Antibody Fv mutations against a bacterial HU family protein

A tyrosine on the first helix of this HU family DNA-binding protein, from Eubacteriales, sits in the middle of the site, with a glutamate one turn along and a lysine on the next helix. The binder is an antibody Fv, numbered sequentially along each chain. All structures and binding outcomes here come from computation, and none is measured.

Target sequence: MTKSDFVYVIAEKTGLTKRDAERATDAVFEAVAEILCGGDRVQFPGFGSFSVRRRAAFTGRHPKTGEPLPIPETMVPVFEPSRQLKEKVND

Starting design: VH: EVQLQQSGPELVKPGASVKISCKASGYTSIDKQSNWVKQSHGKSLEWIGDIETEDGYTSYNQKFKARATLTVDKSSSTAYMELRSLTSEDSAVYYCVKRFLDVVTGKVTYVWGTGTTVTVSS VL: DIVMTQSPASLAVSLGQRATISCRASKSLGSSSSIPVHWYQQKPGQPPKLLIYLGSTLISGVPVRFSGSGSGTDFTLNIHPVEEEDVATYYCQHASLDTRTFGSGTKLEIK

Predicted complex (target, then binder):
């Protein structure tokens, strides 16, 4: 299923124009991204939550020389599905 | 009950243009969109394009994009399709299909017009 | 563009039996209950009429003996029990924001 197919289904279910359905869909994902960039989380009851997980900095080793190699802290966006969504997928 | 009335049959020569009208009448919900569909004799259906009534936004099948123009007059709930540079392959029945929204139920319905027969002959 | 391959081209069914019409998409359309596939009935001399909306939703006034199902690439229109008034050609359609693509049609006859 493409984005175009998905947005079409949204337009049909809501009665929105094609342009408004696409704008609304884009705005949803943009809003989620902005929340995550701010270090916050958003939860959609019955579906799941989006958040950011910290991967701590550590010292690795250079694969060629074996010398200590600092690996910086990174922030990783994650999705945690709700129990309801996990059950629906296995029906 | 919504009914769509299309303009009458057209007999034209190759290279000409036609403009077909489609008007909604009867009890109507909100006219949201008009689609146009071609049905060649004994053949399947081909989508030509659609136009959104509120803002006039159009989408076209690439096959027809250079030769088709869709317009709508929302005050009269009338949609138009102009098809240019006609050839014998354009001889078909052309249907308009309108998408309506019932503001009370939020339900979307599609209604088909009566069809307009276009015959292109030399 | 998505190609919708419809089969069989024609189908003869006894009254009261089941008619099964298949439509295959050239790419997967997903597995939700709201799939962008529609089914139409066209009786001789009439414009097409929408029967099944978004995969499985029955249009108001359409008898419950019509049903739509399917997922991925394979979609089905079922008619059970078949009645004389069901003699028609049936079309599937894929729809997206940018395009609509119809199957080639299946003629249903009573044998």
């Amino acid at each position: 299923m493409t984005k175009s197919d998905f947005v079409y289904v949204i337009a049909e279910k809501t009665g929105l124009t094609k342009r408004d359905a696409e704008r609304a869909t884009d705005a949803v994902f943009e809003a989620v991204a902005e929340i995550l960039c701010g270090g916050d989380r958003v939860q959609f009851p019955g579906f799941g939550s989006f958040s950011v997980r910290r991967r701590a900095a550590f010292t690795g080793r250079h694969p060629k020389t074996g010398e200590p190699l600092p690996i910086p802290e990174t922030m990783v966006p994650v999705f945690e599905p709700s129990r309801q969504l996990k059950e629906k997928v296995n029906d | 009950e919504v009914q769509l009335q299309q303009s009458g049959p057209e007999l034209v020569k190759p290279g000409a243009s036609v403009k077909i009208s489609c008007k909604a009448s009867g009890y109507t919900s909100i006219d949201k969109q008009s689609n146009w569909v071609k049905q060649s004799h004994g053949k399947s259906l081909e989508w030509i394009g659609d136009i959104e009534t509120e803002d006039g936004y159009t989408s076209y099948n690439q096959k027809f994009k250079a030769r088709a123009t869709l317009t709508v007059d929302k005050s009269s709930s009338t949609a138009y399709m102009e098809l240019r540079s006609l050839t014998s392959e354009d001889s078909a029945v052309y249907y308009c299909v309108k998408r309506f929204l019932d503001v009370v139920t939020g339900k979307v319905t599609y209604v088909w017009g009566t069809g307009t027969t276009v015959t292109v002959s030399s | 563009d998505i190609v919708m391959t419809q089969s069989p081209a024609s189908l003869a069914v006894s009254l009261g039996q089941r008619a099964t019409i298949s439509c295959r998409a050239s790419k997967s359309l997903g597995s939700s209950s709201s799939i962008p596939v529609h089914w139409y009935q066209q009786k001789p001399g009439q414009p097409p009429k929408l029967l099944i909306y978004l995969g499985s939703t029955l249009i108001s006034g359409v008898p419950v003996r019509f049903s739509g199902s399917g997922s991925g690439t394979d979609f089905t229109l079922n008619i059970h029990p078949v009645e004389e008034e069901d003699v028609a050609t049936y079309y599937c359609q894929h729809a997206s924001l940018d395009t609509r693509t119809f199957g080639s049609g299946t003629k249903l006859e009573i044998k």

Those three target residues are Y8, E12 and K18. At the start, VL covers Y8, both chains reach E12, and CDR-H2 and CDR-L3 meet at K18. Binder residues carry the label VH or VL throughout, and unlabelled residues are the target's.

1. VH Y110K replaces a CDR-H3 tyrosine that lies against E12 and hydrogen bonds to it. Under this mutation, the predicted interaction is essentially unaffected, and the starting design remains the running best. The lysine forms a salt bridge with E12 and a hydrogen bond to Y8, which plausibly make up for the lost ring.

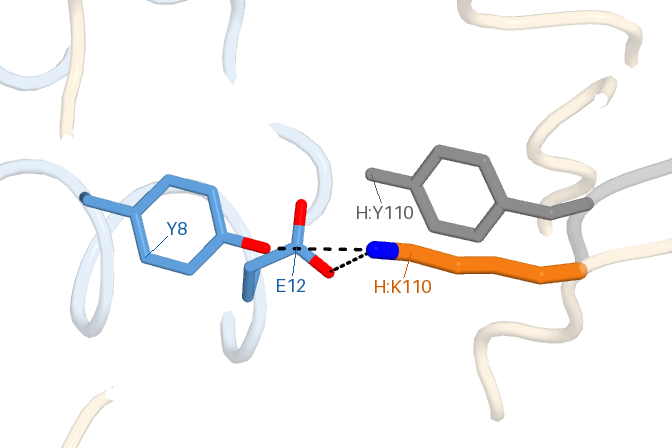
VH Y110K beside target Y8 and E12, with the old side chain gray, the new one orange and target residues blue. In every panel, a dashed line is a polar contact in that particular model; the text goes by what most predictions agree on, which may be fewer bonds.

2. VL S34N, Y53K and L54I come together. VL S34 in CDR-L1 hydrogen bonds to K13, framework VL Y53 packs and hydrogen bonds against E12, and VL L54 in CDR-L2 grazes Y8, V9 and E12. The predicted consequence is worse binding. The mutant has no reliable placement, so losing the tyrosine's grip on E12 is only one candidate explanation.

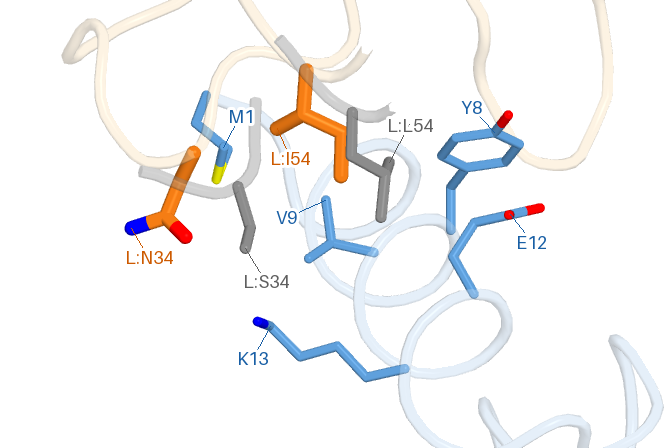
VL S34N and L54I with target M1, Y8, V9, E12 and K13.

3. VH D50T changes the CDR-H2 aspartate that pairs with K18. Modelling suggests that the binder loses affinity. No trustworthy pose emerges, but this single mutation isolates the aspartate: threonine cannot balance the lysine's charge, so the salt bridge probably matters.

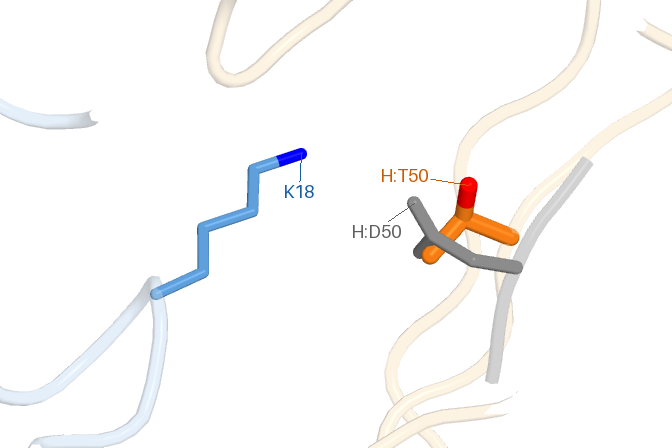
VH D50T next to target K18.

4. VL R100K alters a CDR-L3 arginine whose positive charge lies close to that of K18. With lysine there, the modelled interaction is about the same, and the arginine stays. The like charges are still neighbours, so any repulsion presumably persists.

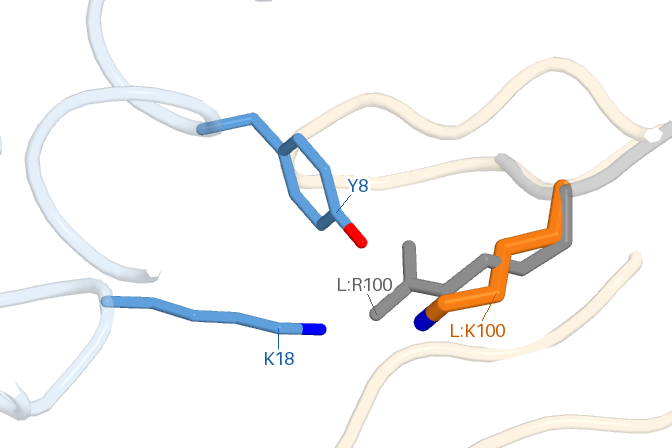
VL R100K with target Y8 and K18.

5. VH D55N, VH L101M and VL P36D alter, respectively, a CDR-H2 salt bridge to R19, a CDR-H3 contact with G15, and a CDR-L1 proline resting on D5, Y8 and V9. Predicted binding worsens sharply, and the complex cannot be placed with confidence. An aspartate facing D5 and a largely nonpolar patch looks costly, though the lost salt bridge could also contribute.

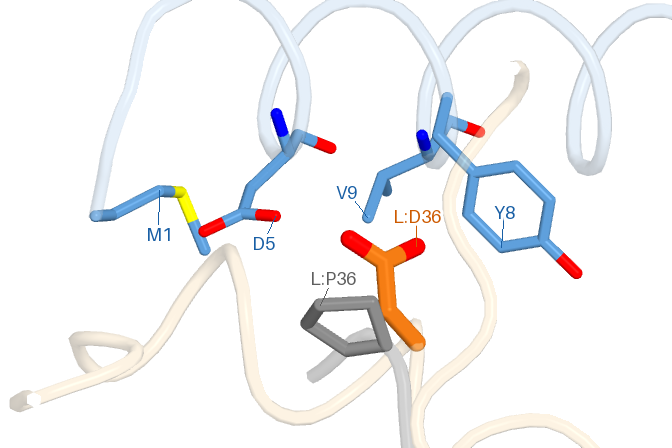
VL P36D, laid onto the earlier design's pose, with target M1, D5, Y8 and V9.

6. VL P36L changes that same proline over D5, Y8 and V9, this time alone. Modelling suggests a gain in affinity, and the mutant becomes the running best. Leucine keeps D5 and Y8 and reaches M1, while VL I35 takes over V9 and VL R100 pairs with E12. Hydrogen bonds to D5, K13 and the A11 backbone disappear, so better nonpolar coverage of the helix seems to outweigh them.

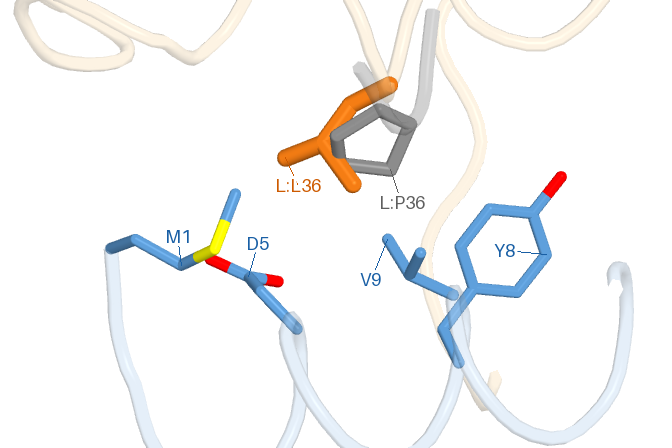
VL P36L with target M1, D5, Y8 and V9.

7. VH V108T and VL L29D replace two peripheral residues: the CDR-H3 valine skims E12 through G15, and the CDR-L1 leucine just brushes M1. Under this pair, the predicted interaction is favoured, and both are carried forward. The threonine remains marginal and the aspartate has no lasting contact. VH R99 trades a backbone hydrogen bond at L16 for one at A11, and VH Y110 stops packing on E12. These contacts do not explain the gain.

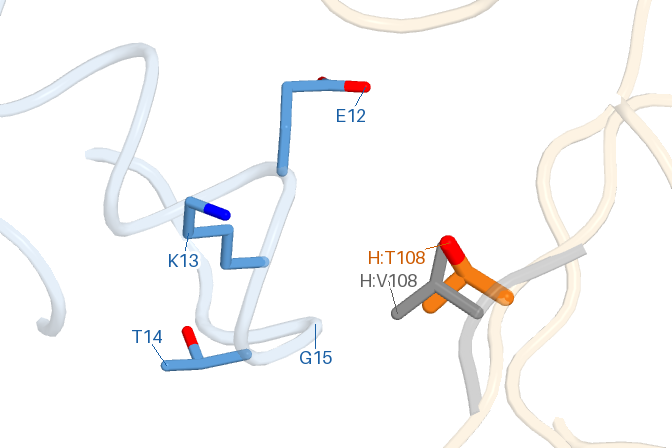
VH V108T alongside target E12, K13, T14 and G15.

8. VH E52V and VL H38Y act on separate parts of the site. The CDR-H2 glutamate lies against T17 and K18 and hydrogen bonds to the K18 backbone, while the histidine hydrogen bonds to Y8. Computed binding is much worse. The tyrosine bonds to Y8 and E12, but valine hardly reaches T17, and VH E54 and VH Y57 lose their packing on T17 and K18. CDR-H2 loosening is the likelier cause, although crowding by the tyrosine is possible.

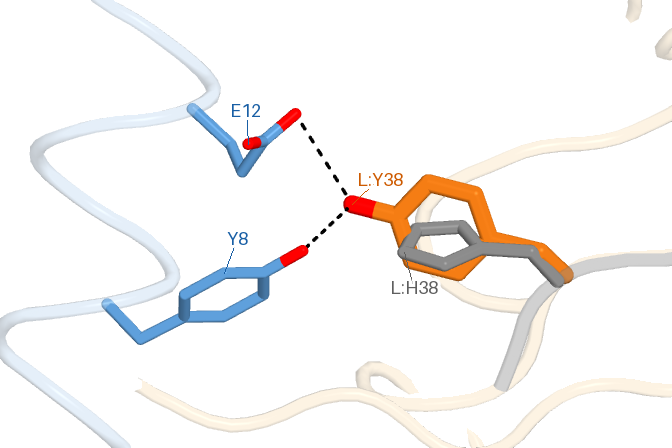
VL H38Y with target Y8 and E12.

9. VH R99E, VL I35N and VL L97P all fall within the interface. The CDR-H3 arginine pairs with E12 and bonds to the A11 and E12 backbone, and the isoleucine covers V9. The CDR-L3 leucine nestles among V7, Y8 and K18, with a main-chain hydrogen bond to K18. Modelling suggests a large loss of affinity, with no dependable pose. Each mutation is suspect: glutamate faces a like charge, asparagine gives up nonpolar packing, and proline constrains the backbone.

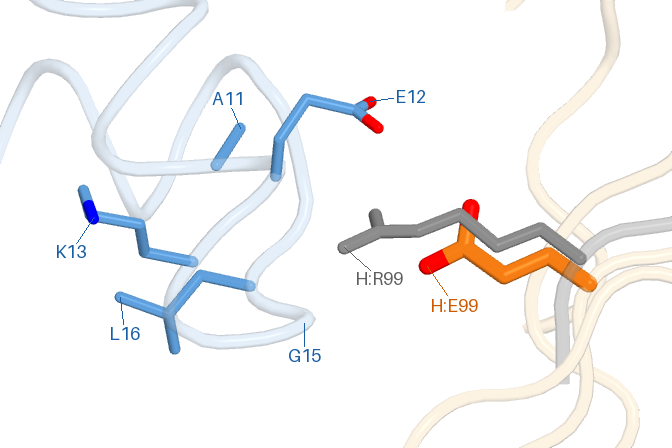
VH R99E, laid onto the earlier design's pose, with target A11, E12, K13, G15 and L16.

10. VH S59N, VL S31E and VL L97S replace a CDR-H2 serine bonded to K18, a CDR-L1 serine bonded to the M1 backbone, and the leucine among V7, Y8 and K18. The predicted interaction is strongly disfavoured. VL S97 keeps the main-chain bond to K18 but turns to S4, leaving V7 and Y8, and the other new residues scarcely touch the target. VH E52 and VH Y57 also release K18. New salt bridges to R19 and D5 apparently cannot compensate.

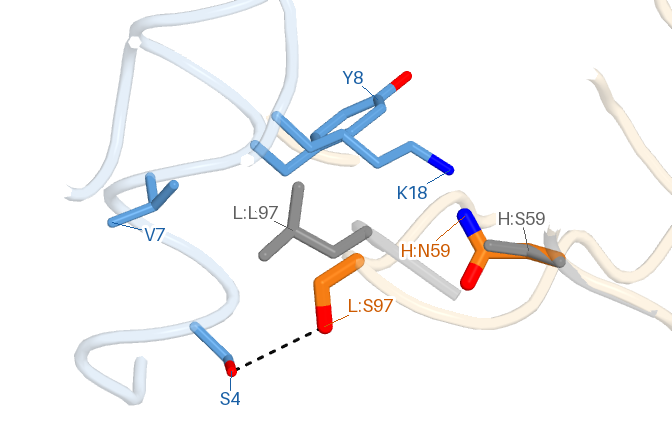
VL L97S and VH S59N with target S4, V7, Y8 and K18.

11. VH Y57I and VH R99N exchange the CDR-H2 ring lying on K18 and the arginine holding E12. Predicted binding holds about level, and neither is kept. Isoleucine makes only a glancing contact with R19, but asparagine still hydrogen bonds to E12, and VH T108 and VH K32 find the E12 and A11 backbone. A neutral hydrogen-bonding residue thus seems workable at VH 99.

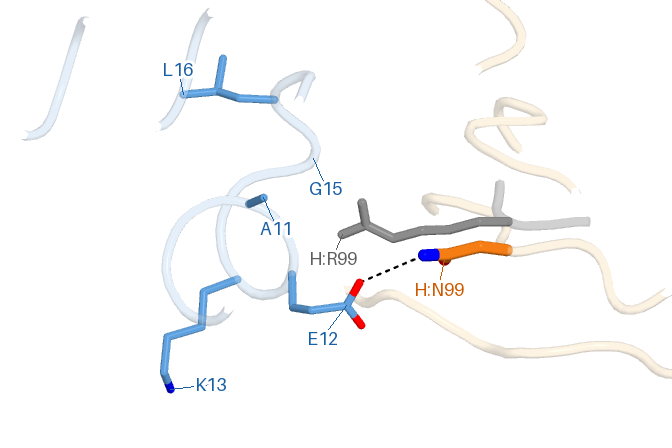
VH R99N with target A11, E12, K13, G15 and L16.

12. VH K32R, K107E and T108V change a CDR-H1 lysine bonded to the G15 backbone, a CDR-H3 lysine without steady contact, and the threonine skimming E12 and G15. Modelling suggests that the binder roughly retains its affinity, so the running best stands. Arginine loses the hydrogen bond, glutamate stays clear of the target, and valine only grazes it. Unless their effects cancel, the replaced side chains contribute little.

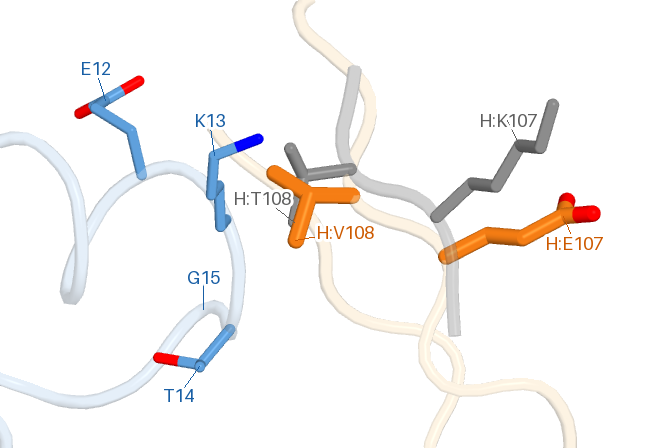
VH T108V and K107E with target E12, K13, T14 and G15.

13. VL I35P, L36F and L97K replace the aliphatic residues covering, in turn, V9, then M1, D5 and Y8, then V7, Y8 and K18. Under this combination, the predicted interaction is heavily disfavoured, and no convincing pose remains. Lysine would bring positive charge beside K18, proline could reshape CDR-L1, and phenylalanine may be too bulky, but their effects cannot be separated.

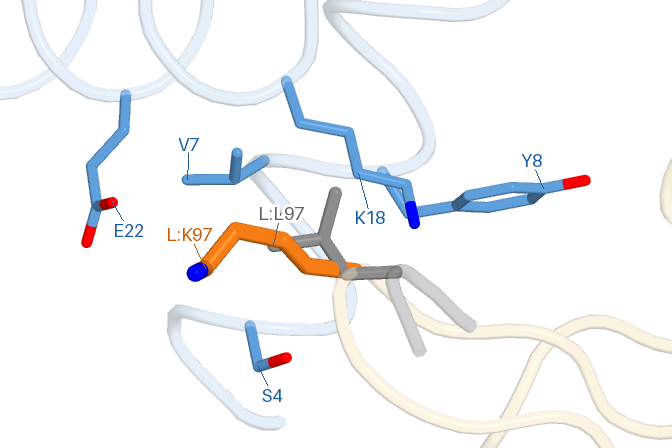
VL L97K with target S4, V7, Y8, K18 and E22.

14. VL S33G trims a CDR-L1 serine that only brushes M1. Computed binding holds, and the serine is retained. Glycine makes no stable contact, while VH Y110 settles back against E12. The serine side chain appears dispensable in this background.

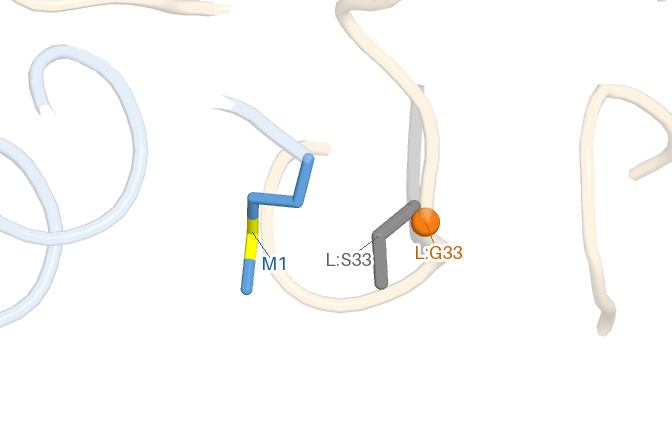
VL S33G near target M1.

15. VH R99G, VL S31I and VL R100Y replace both arginines paired with E12, along with the serine bonded to the M1 backbone. Modelling suggests a loss of affinity. Glycine makes no steady contact, isoleucine lies against M1, and tyrosine against Y8. Despite this packing and more at G15, E12 loses its salt bridges and its backbone bond to VL Y53, which may account for the decline.

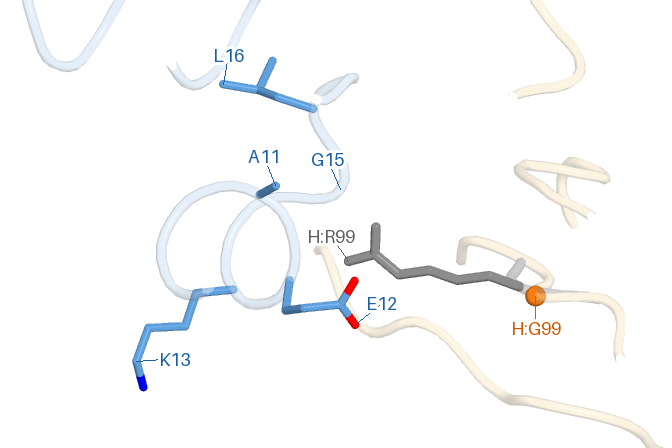
VH R99G with target A11, E12, K13, G15 and L16.

16. VL L36M and L97I are conservative swaps of the leucines flanking Y8, the first also touching M1 and D5, the second V7 and K18. The predicted interaction is disfavoured. Methionine keeps D5 and Y8 but lets go of M1, while isoleucine preserves the leucine's contacts. Side-chain shape probably matters at one or both positions.

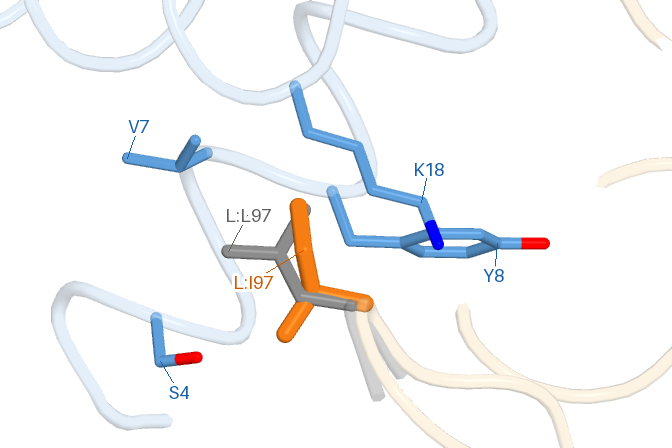
VL L97I with target S4, V7, Y8 and K18.

17. VH K32F, R99N and Y110K replace the lysine bonded to the G15 backbone, the arginine paired with E12, and the tyrosine hydrogen bonded to E12. Predicted binding improves, and all three are carried forward. Phenylalanine lies on G15, whose lack of a side chain leaves room for a ring. Asparagine hydrogen bonds to E12, and VH K110 supplies the salt bridge as VL R100 gives up its own. The VH 99 and 110 mutations each appeared in neutral mutants earlier, so the gain may come from the phenylalanine or from the combination.

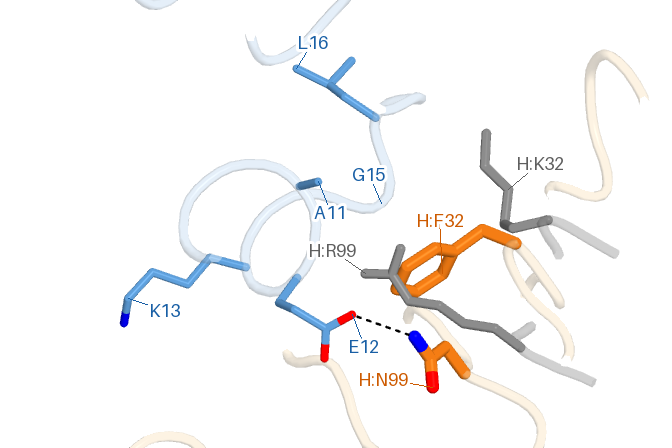
VH R99N and K32F with target A11, E12, K13, G15 and L16.

This last mutant is the best overall, carrying VH K32F, R99N, V108T and Y110K with VL L29D and P36L. Its predicted binding is far better than that of the start, though the modelled interface is only moderately certain.

Final design: VH: EVQLQQSGPELVKPGASVKISCKASGYTSIDFQSNWVKQSHGKSLEWIGDIETEDGYTSYNQKFKARATLTVDKSSSTAYMELRSLTSEDSAVYYCVKNFLDVVTGKTTKVWGTGTTVTVSS VL: DIVMTQSPASLAVSLGQRATISCRASKSDGSSSSILVHWYQQKPGQPPKLLIYLGSTLISGVPVRFSGSGSGTDFTLNIHPVEEEDVATYYCQHASLDTRTFGSGTKLEIK

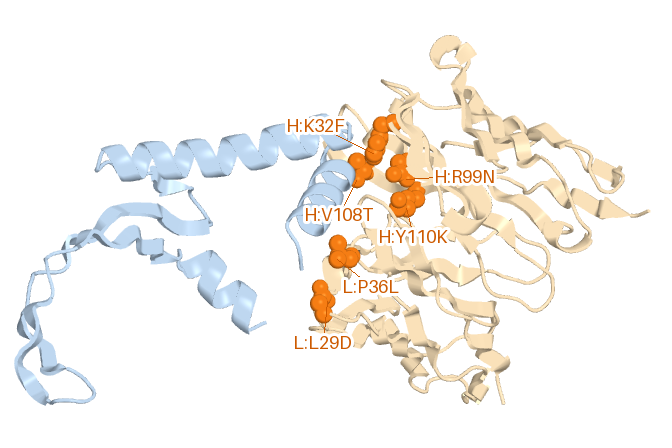
The final complex, with the target pale blue, the binder pale orange and side chains that differ from the start as orange spheres.

The predictions favour nonpolar cover for the first helix: leucine at VL 36 over D5 and Y8, isoleucine at VL 35 over M1 and V9, and leucine at VL 97 among V7, Y8 and K18. Around K18 they favour acidic and hydrogen-bonding partners, most clearly VH D50, with VH E52 and VH S59 alongside. E12 is best served by a positive charge plus hydrogen bonds, here from VH K110, VH N99 and VL Y53, and G15 accommodates an aromatic ring at VH 32.

The predictions argue against removing the acid at VH 50. More tentatively, since these mutations came in groups, they also disfavour replacing VL L97, placing acids opposite D5 or E12, and stripping E12 of its charged partners.